A minibinder against profilin, change by change

Our target is a eumetazoan profilin, an actin-binding protein, with this sequence: MAELSITKKSQFQVRGLPAAVKMNQLSNLLQDALISTGHVHQCAIIRRNDANVRASSLGFNLYPDQVSLLLDAFKNPPQTRQDGIYFDEAQYKCVRADKNSIYAKCAKKGLVLVKTVTLMIIATYNENMFPSVCVEAVEKLADYFKEKGM

Our starting design is a minibinder of 92 residues: NNKDEERKKKIFKLYLEHLPLLKEILEKAEKTLSEKTYEALSKDLLEGFLGILERMMNDGASVEKARRVFEVFIDESQEMYESVLKALKEAQ

Predicted starting complex, target first:
């Protein structure tokens, strides 16, 4: 396992910021809860109040405008169900949208968004992955964060 | 406790309500696919569906979460059948 906390020894302390400790935990959770299932291609955890990427899987690079667009999808679920979501240079068809969960598809690729108290989990799946397993894993991780008040 | 048993009963009811939808897919597959391909697909889908039930009951999943996962699984099962059927027709 690559050391997701490897910078801990070589970095100066970030003053009064428990997020650094939680980032190591969040990266481990993404690997253990989502990536290890084999049915999540890319994933990330976003802090909703500032759109900050708290953790992401290797190579999943999200820009602020992309994150804001995904967060905005929750503001009006009926509109999102009608319009879908622009993601990965394509318009994804919305399959489900409610207060805390949005599932969308583009051909055989999919996007799963789930809000918690303070976070949003982003996950994708590709044609070699089962959407049901992806959704199950993301919702289970979201429940874990909810139990922690996050 | 009583709330956990009520949750499990509701989830099992959802499983039973969706099982006919899965069986409709399998009936179509039996009529249109080779015996070997049908047997493999049937085994995978029935075991997958039962596996979802078992995990939802054992993991403390909410009834609404279970409904979401069952619905997604039925949709993906239909798509898998259609993909297999398309491949069969292209080989003919």
């Amino acid at each position: 396992m690559a050391e997701l906390s490897i910078t801990k020894k070589s970095q100066f302390q970030v003053r009064g910021l428990p997020a650094a400790v939680k980032m190591n935990q969040l990266s481990n959770l993404l690997q253990d809860a989502l990536i290890s299932t084999g049915h999540v291609h890319q994933c990330a955890i976003i802090r909703r109040n500032d759109a900050n990427v708290r953790a992401s899987s290797l190579g999943f690079n999200l820009y602020p405008d992309q994150v804001s667009l995904l967060l905005d999808a929750f503001k009006n679920p009926p509109q999102t169900r009608q319009d879908g979501i622009y993601f990965d240079e394509a318009q994804y068809k919305c399959v489900r949208a409610d207060k805390n969960s949005i599932y969308a598809k583009c051909a055989k690729k999919g996007l799963v968004l789930v809000k918690t108290v303070t976070l949003m989990i982003i996950a994708t799946y590709n044609e070699n992955m089962f959407p049901s397993v992806c959704v199950e894993a993301v919702e289970k991780l979201a429940d874990y964060f909810k139990e922690k008040g996050m | 406790n009583n709330k956990d048993e009520e949750r499990k009963k509701k989830i099992f009811k959802l499983y039973l309500e969706h099982l006919p939808l899965l069986k409709e897919i399998l009936e179509k597959a039996e009529k249109t696919l080779s015996e070997k391909t049908y047997e493999a697909l049937s085994k995978d889908l029935l075991e997958g569906f039962l596996g979802i039930l078992e995990r939802m009951m054992n993991d403390g999943a909410s009834v609404e979460k279970a409904r979401r996962v069952f619905e997604v699984f039925i949709d993906e099962s239909q798509e898998m059948y259609e993909s297999v059927l398309k491949a069969l027709k292209e080989a003919q």

Nothing here is measured in an experiment; both the structures and the effects on binding are computed.

Let's begin with the site. Profilin offers a helical stretch bearing Pro131, Ser132 and Val135, followed by the charged residues Glu136, Glu139, Lys140 and Asp143. Beside it, strands present Arg96, Ser101, Tyr103 and Lys105, while loops supply Asp98, Lys108 and Phe130. The binder lays its third helix along this surface, and its second helix reaches the target's Glu136 and Lys140. Each trial alters the best design so far, which we'll call the parent, and is judged against it.

Trial 1. If Glu76→Leu is tested, it should come out far behind the parent in predicted binding. Glu76, on the binder's third helix, rests against the target's Pro131 and Ser132 and hydrogen-bonds to both the backbone and the side chain of that serine. Leucine has no polar side-chain atoms to make those bonds, which is probably the trouble. The variant cannot be placed reliably on the target, so we are reasoning from the parent's contacts alone.

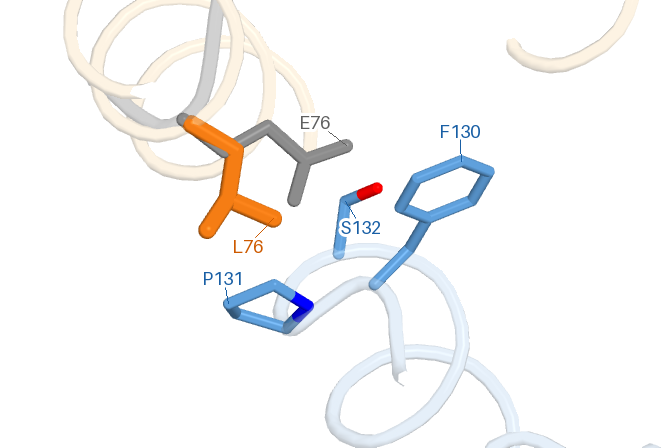
Glu76→Leu is laid onto the parent's pose by target Phe130, Pro131 and Ser132, with the old side chain gray, the new one orange and target residues blue. The close-ups each come from a single predicted structure, whose polar contacts are dashed; the text follows the consensus of the predictions, so the two can differ.

Trial 2. Arg68→Asn/Glu76→Phe appears to impair modelled binding severely. In the parent, Arg68 of the third helix forms salt bridges with the target's Asp98 and Glu139, hydrogen-bonds to Ser101 and leans on Tyr103. Asparagine is shorter and uncharged, and phenylalanine at 76 cannot replace the bonds to target Ser132. No dependable binding mode emerges, and we can't divide the blame between the changes.

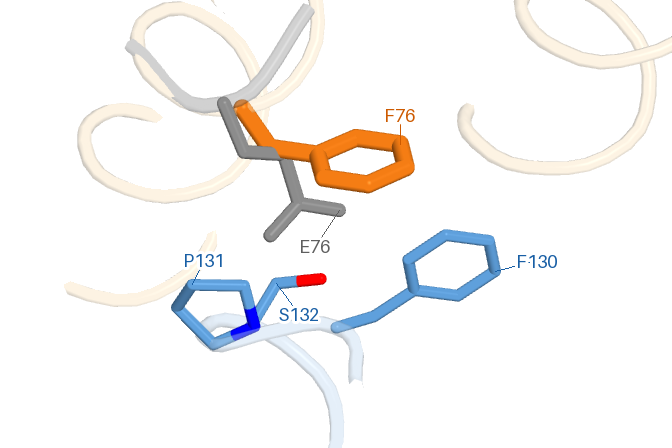
Glu76→Phe is overlaid on the parent's pose beside target Phe130, Pro131 and Ser132.

Trial 3. Relative to the parent, Arg55→His is predicted to make a much poorer binder. Arg55 reaches from the binder's second helix to lie against the target's Glu136 and pair with its charge. Histidine is shorter and mostly neutral, so it plausibly loses that salt bridge. Where this variant would sit is uncertain, and we keep the arginine.

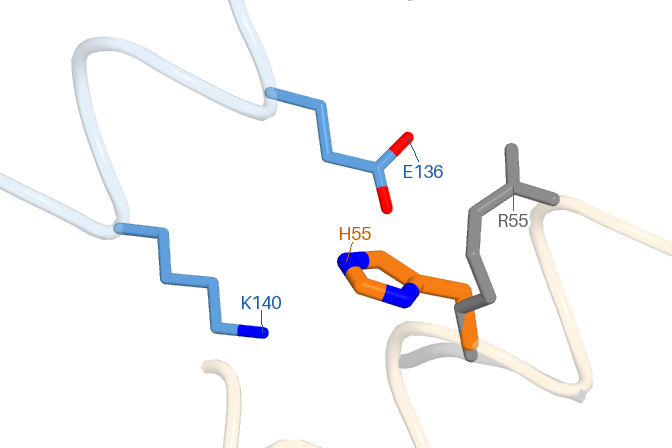
Arg55→His is superimposed on the parent's pose near target Glu136 and Lys140.

Trial 4. Here we examine Phe73→Asp. Computed binding is sharply diminished by it. The binder's Phe73, on the third helix, presses its ring against target Ser132. Aspartate takes away that broad nonpolar surface and brings a charge that may be costly to shield from water. The binder's own helix packing might suffer too, but without a trustworthy pose we can't tell.

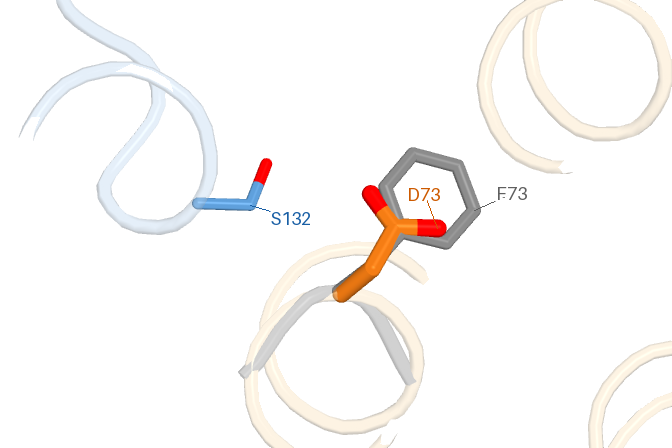
Phe73→Asp is laid onto the parent's pose next to target Ser132.

Trial 5. If we try Val69→Ala/Glu76→Asp, it is expected to finish far behind the parent. Val69, also on the binder's third helix, touches target Glu136, and alanine offers less to pack with. Aspartate keeps the charge at 76 but is one carbon shorter, perhaps too short to reach target Ser132. The pair yields no clear placement. Preserving charge is evidently not enough here, though either change could be responsible.

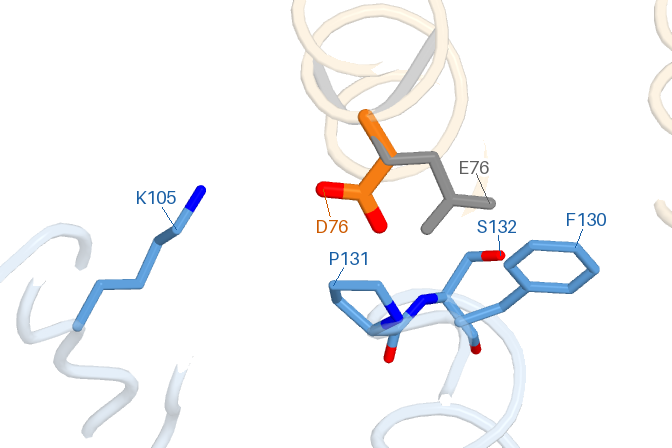
Glu76→Asp is overlaid on the parent's pose among target Lys105, Phe130, Pro131 and Ser132.

Trial 6. Ala87→Lys appears to improve predicted binding to profilin. Position 87 lies toward the end of the binder's third helix, and neither alanine nor lysine holds a lasting contact with the target. The binder does shift, and its Arg55 now also touches target Gln11, but the contacts don't really explain the gain. We carry Lys87 forward in the new parent.

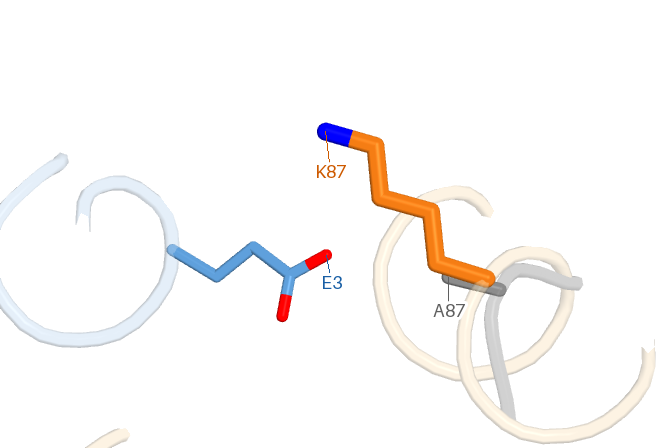
Ala87→Lys is shown with target Glu3, the old binder laid onto the new pose.

Trial 7. Relative to this parent, Glu47→Asn gives a roughly equivalent binder in the prediction. Glu47, on the binder's second helix, has a backbone hydrogen bond with target Gln11. Asparagine makes no persistent contact, and binder Arg55 loses its touch on Gln11 as well. That suggests Gln11 contributes little, and the parent stays.

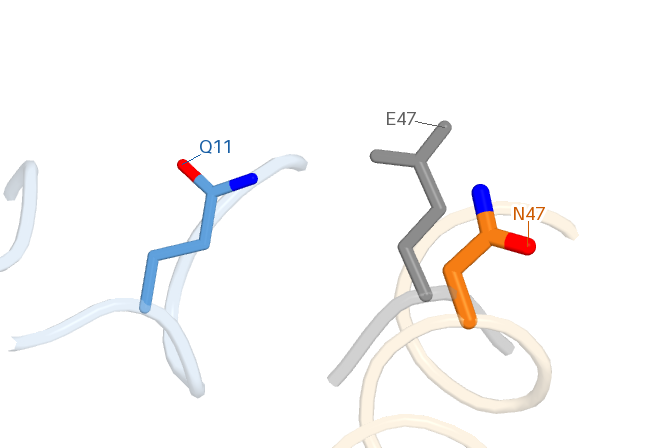
Glu47→Asn is shown beside target Gln11.

Trial 8. Now consider Met56→Gln. Modelled binding is essentially unaffected by it. Methionine, on the binder's second helix, lies against target Glu136, whereas glutamine hydrogen-bonds to it. The pose shifts, easing the close approach of binder Asp59 to the like-charged Glu136 and parting binder Arg55 from target Gln11. The new bond may simply offset the lost packing, and the parent is unchanged.

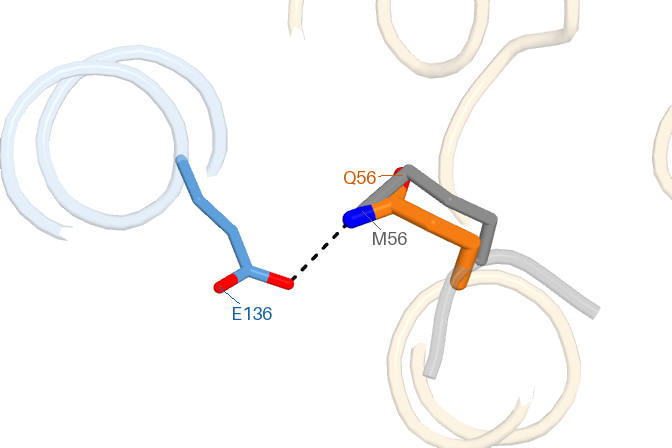
Met56→Gln is shown with target Glu136.

Trial 9. If Asp44→Asn is tested, its predicted binding should come out about level with the parent's. Asp44, on the binder's second helix, touches and hydrogen-bonds to target Thr7. With the neutral amide that contact lapses, the binder moves, and its Arg55 again leaves target Gln11. We keep the parent, and infer that these contacts near the start of the target chain are dispensable.

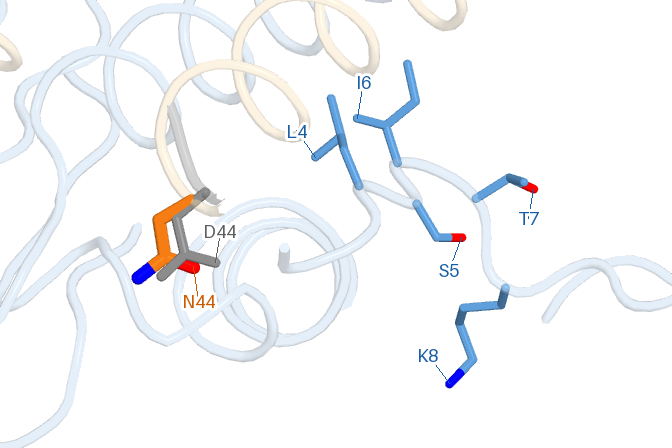
Asp44→Asn is shown alongside target residues Leu4 through Lys8, including Thr7.

Trial 10. Glu30→Lys/Lys65→Ile appears to improve computed binding greatly. Position 30, on the binder's first helix, has no regular contact with profilin before or after. On the third helix, Lys65 lies against target Glu139 and Asp143 and forms a salt bridge with the latter. Isoleucine gives up that bridge and nestles against Glu139, Lys140 and Asp143, while binder Arg55 loses its packing against target Gln11 and Glu136. Why might a nonpolar residue suit such a charged patch? Charged side chains have hydrocarbon stems, and isoleucine can cover them without bringing a positive charge near Lys140. Still, neither change is tried alone, so the credit belongs to the pair, and both enter the parent.

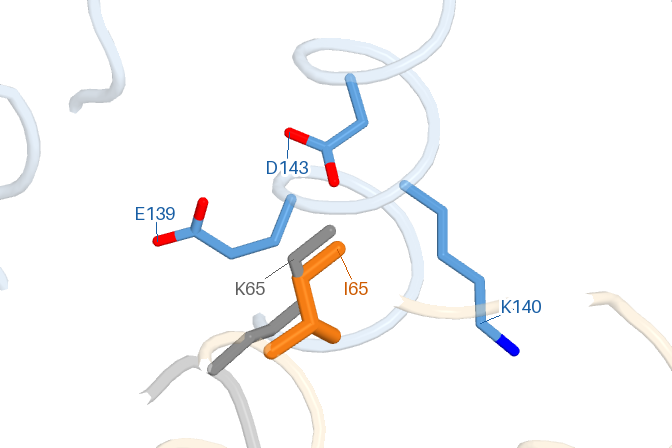
Lys65→Ile is shown with target Glu139, Lys140 and Asp143.

Trial 11. Compared with the parent, Val72→Gln is predicted to make a far poorer binder. Val72, midway along the binder's third helix, sits among the target's Tyr103, Pro131, Ser132 and Val135. This is a largely nonpolar niche, and glutamine is probably too long and too polar for it. The variant finds no convincing seat on profilin.

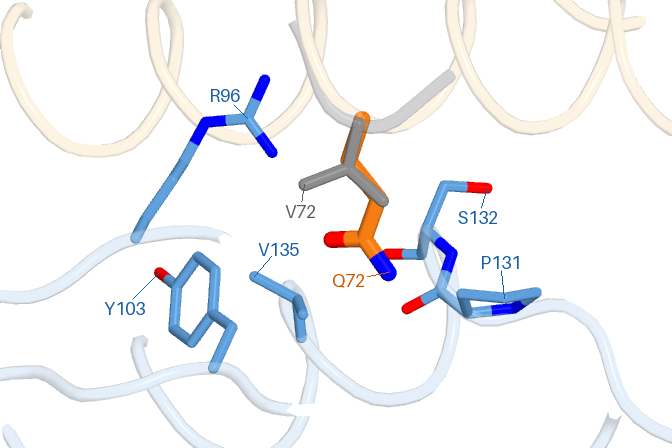
Val72→Gln is laid onto the parent's pose among target Arg96, Tyr103, Pro131, Ser132 and Val135.

Trial 12. Here we look at Val72→Ser/Glu76→Tyr. Predicted binding is greatly diminished by the pair. Serine would put a small polar group in the niche that valine fills. Tyrosine puts a bulky ring where the parent's Glu76 meets target Phe130 and Pro131 and hydrogen-bonds to Ser132. Either could explain why the binding mode is left unresolved, and we keep neither.

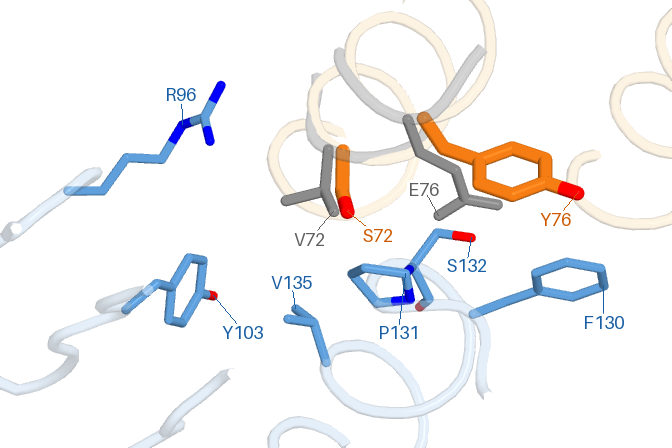
Val72→Ser/Glu76→Tyr is overlaid on the parent's pose near target Tyr103, Phe130, Pro131, Ser132 and Val135.

Trial 13. If Met56→Gln is tested again, on the present parent, it is expected to come out ahead. In place of methionine's packing against target Glu136, glutamine now hydrogen-bonds to both Glu136 and Lys140. Binder Glu76 also settles against target Ser132. An amide can donate and accept hydrogen bonds, which suits a neighbouring acid and base. The bond to Lys140 is absent in trial 8, so the intervening changes may let glutamine reach both partners. Gln56 joins the parent.

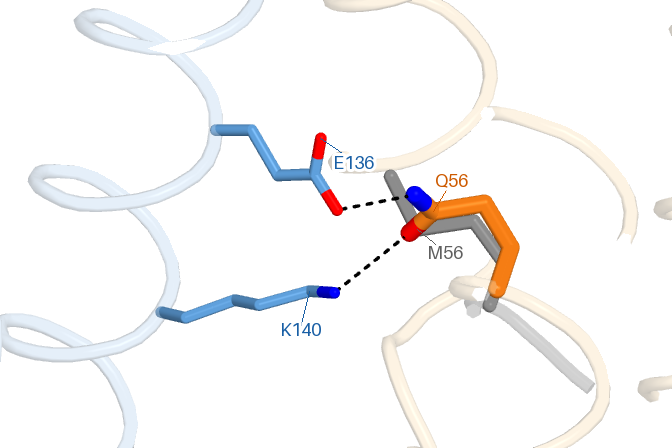
Met56→Gln is shown with target Glu136 and Lys140.

Trial 14. Asp59→Ser appears to impair modelled binding. Asp59, on the binder's second helix, has a salt bridge with target Lys140 but sits close to the negative Glu136. Serine removes that repulsion and keeps a hydrogen bond to Lys140, while binder Glu76 trades packing against target Ser132 for Phe130. The salt bridge seems to be worth more than the repulsion costs, and Asp59 stays.

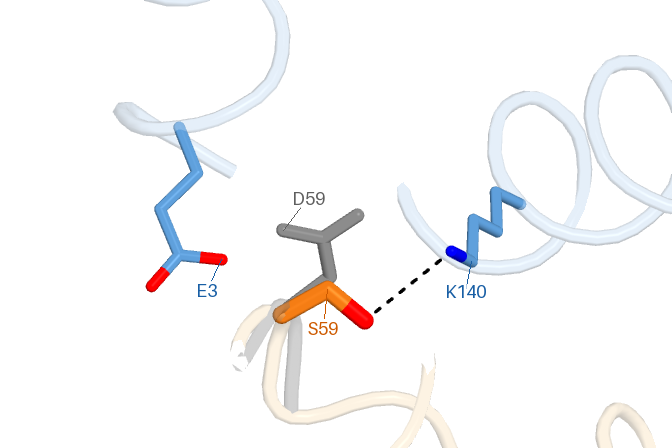
Asp59→Ser is shown with target Glu3 and Lys140.

Trial 15. Relative to the parent, Gly48→Arg/Val72→Ala makes an about equally good binder, by prediction. Gly48, on the binder's second helix, has no stable contact, whereas arginine reaches target Phe130. Alanine at 72 still touches target Ser132 but lets go of Tyr103, Pro131 and Val135. The pose shifts, and binder Phe73 comes away from Ser132. The arginine may compensate for lost packing, or a small nonpolar residue at 72 may simply be tolerated. The pair is not carried forward.

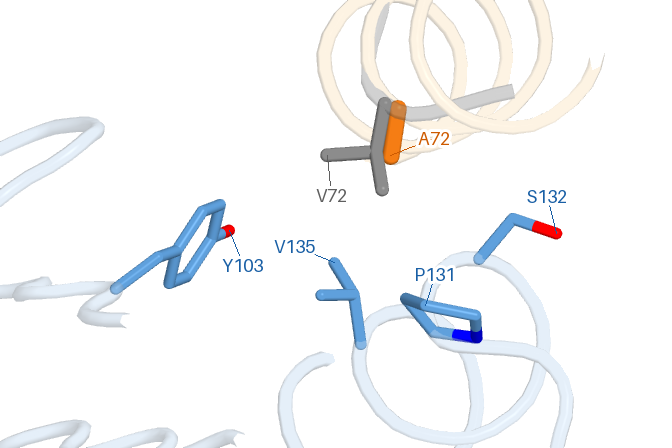
Val72→Ala is shown among target Tyr103, Pro131, Ser132 and Val135.

The best design overall is therefore the one from trial 13. It carries Glu30→Lys/Met56→Gln/Lys65→Ile/Ala87→Lys, has a well-defined modelled interface, and is predicted to bind far better than the start.

Here is its sequence: NNKDEERKKKIFKLYLEHLPLLKEILEKAKKTLSEKTYEALSKDLLEGFLGILERQMNDGASVEIARRVFEVFIDESQEMYESVLKKLKEAQ

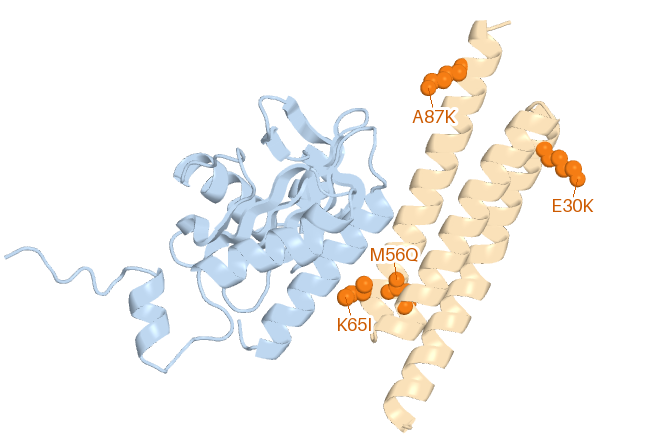
The whole final complex shows profilin in pale blue and the binder in pale orange, with side chains that differ from the start as orange spheres.

So what does profilin want from a binder? On the binder's third helix, the predictions favor Glu76 for hydrogen bonds to target Ser132, the ring of Phe73 beside it, and a compact nonpolar residue such as valine at 72. They favor isoleucine at 65, at least together with Lys30, and lysine at 87 for reasons that remain unclear. Around this core, binder Arg68, Glu71 and Glu79 pair with target Asp98, Arg96 and Lys105, respectively, while binder Val69 and Met80 add packing, though none of these is probed alone.

On the second helix, the predictions favor polar partners for the target's Glu136 and Lys140: a long, positive arginine at 55, an acid at 59, and glutamine at 56 when it can reach both. Contacts with target Thr7 and Gln11 seem to matter little. The changes to avoid, on these predictions, are histidine at 55, serine at 59, a polar residue at 72, aspartate at 73, and giving up the glutamate at 76.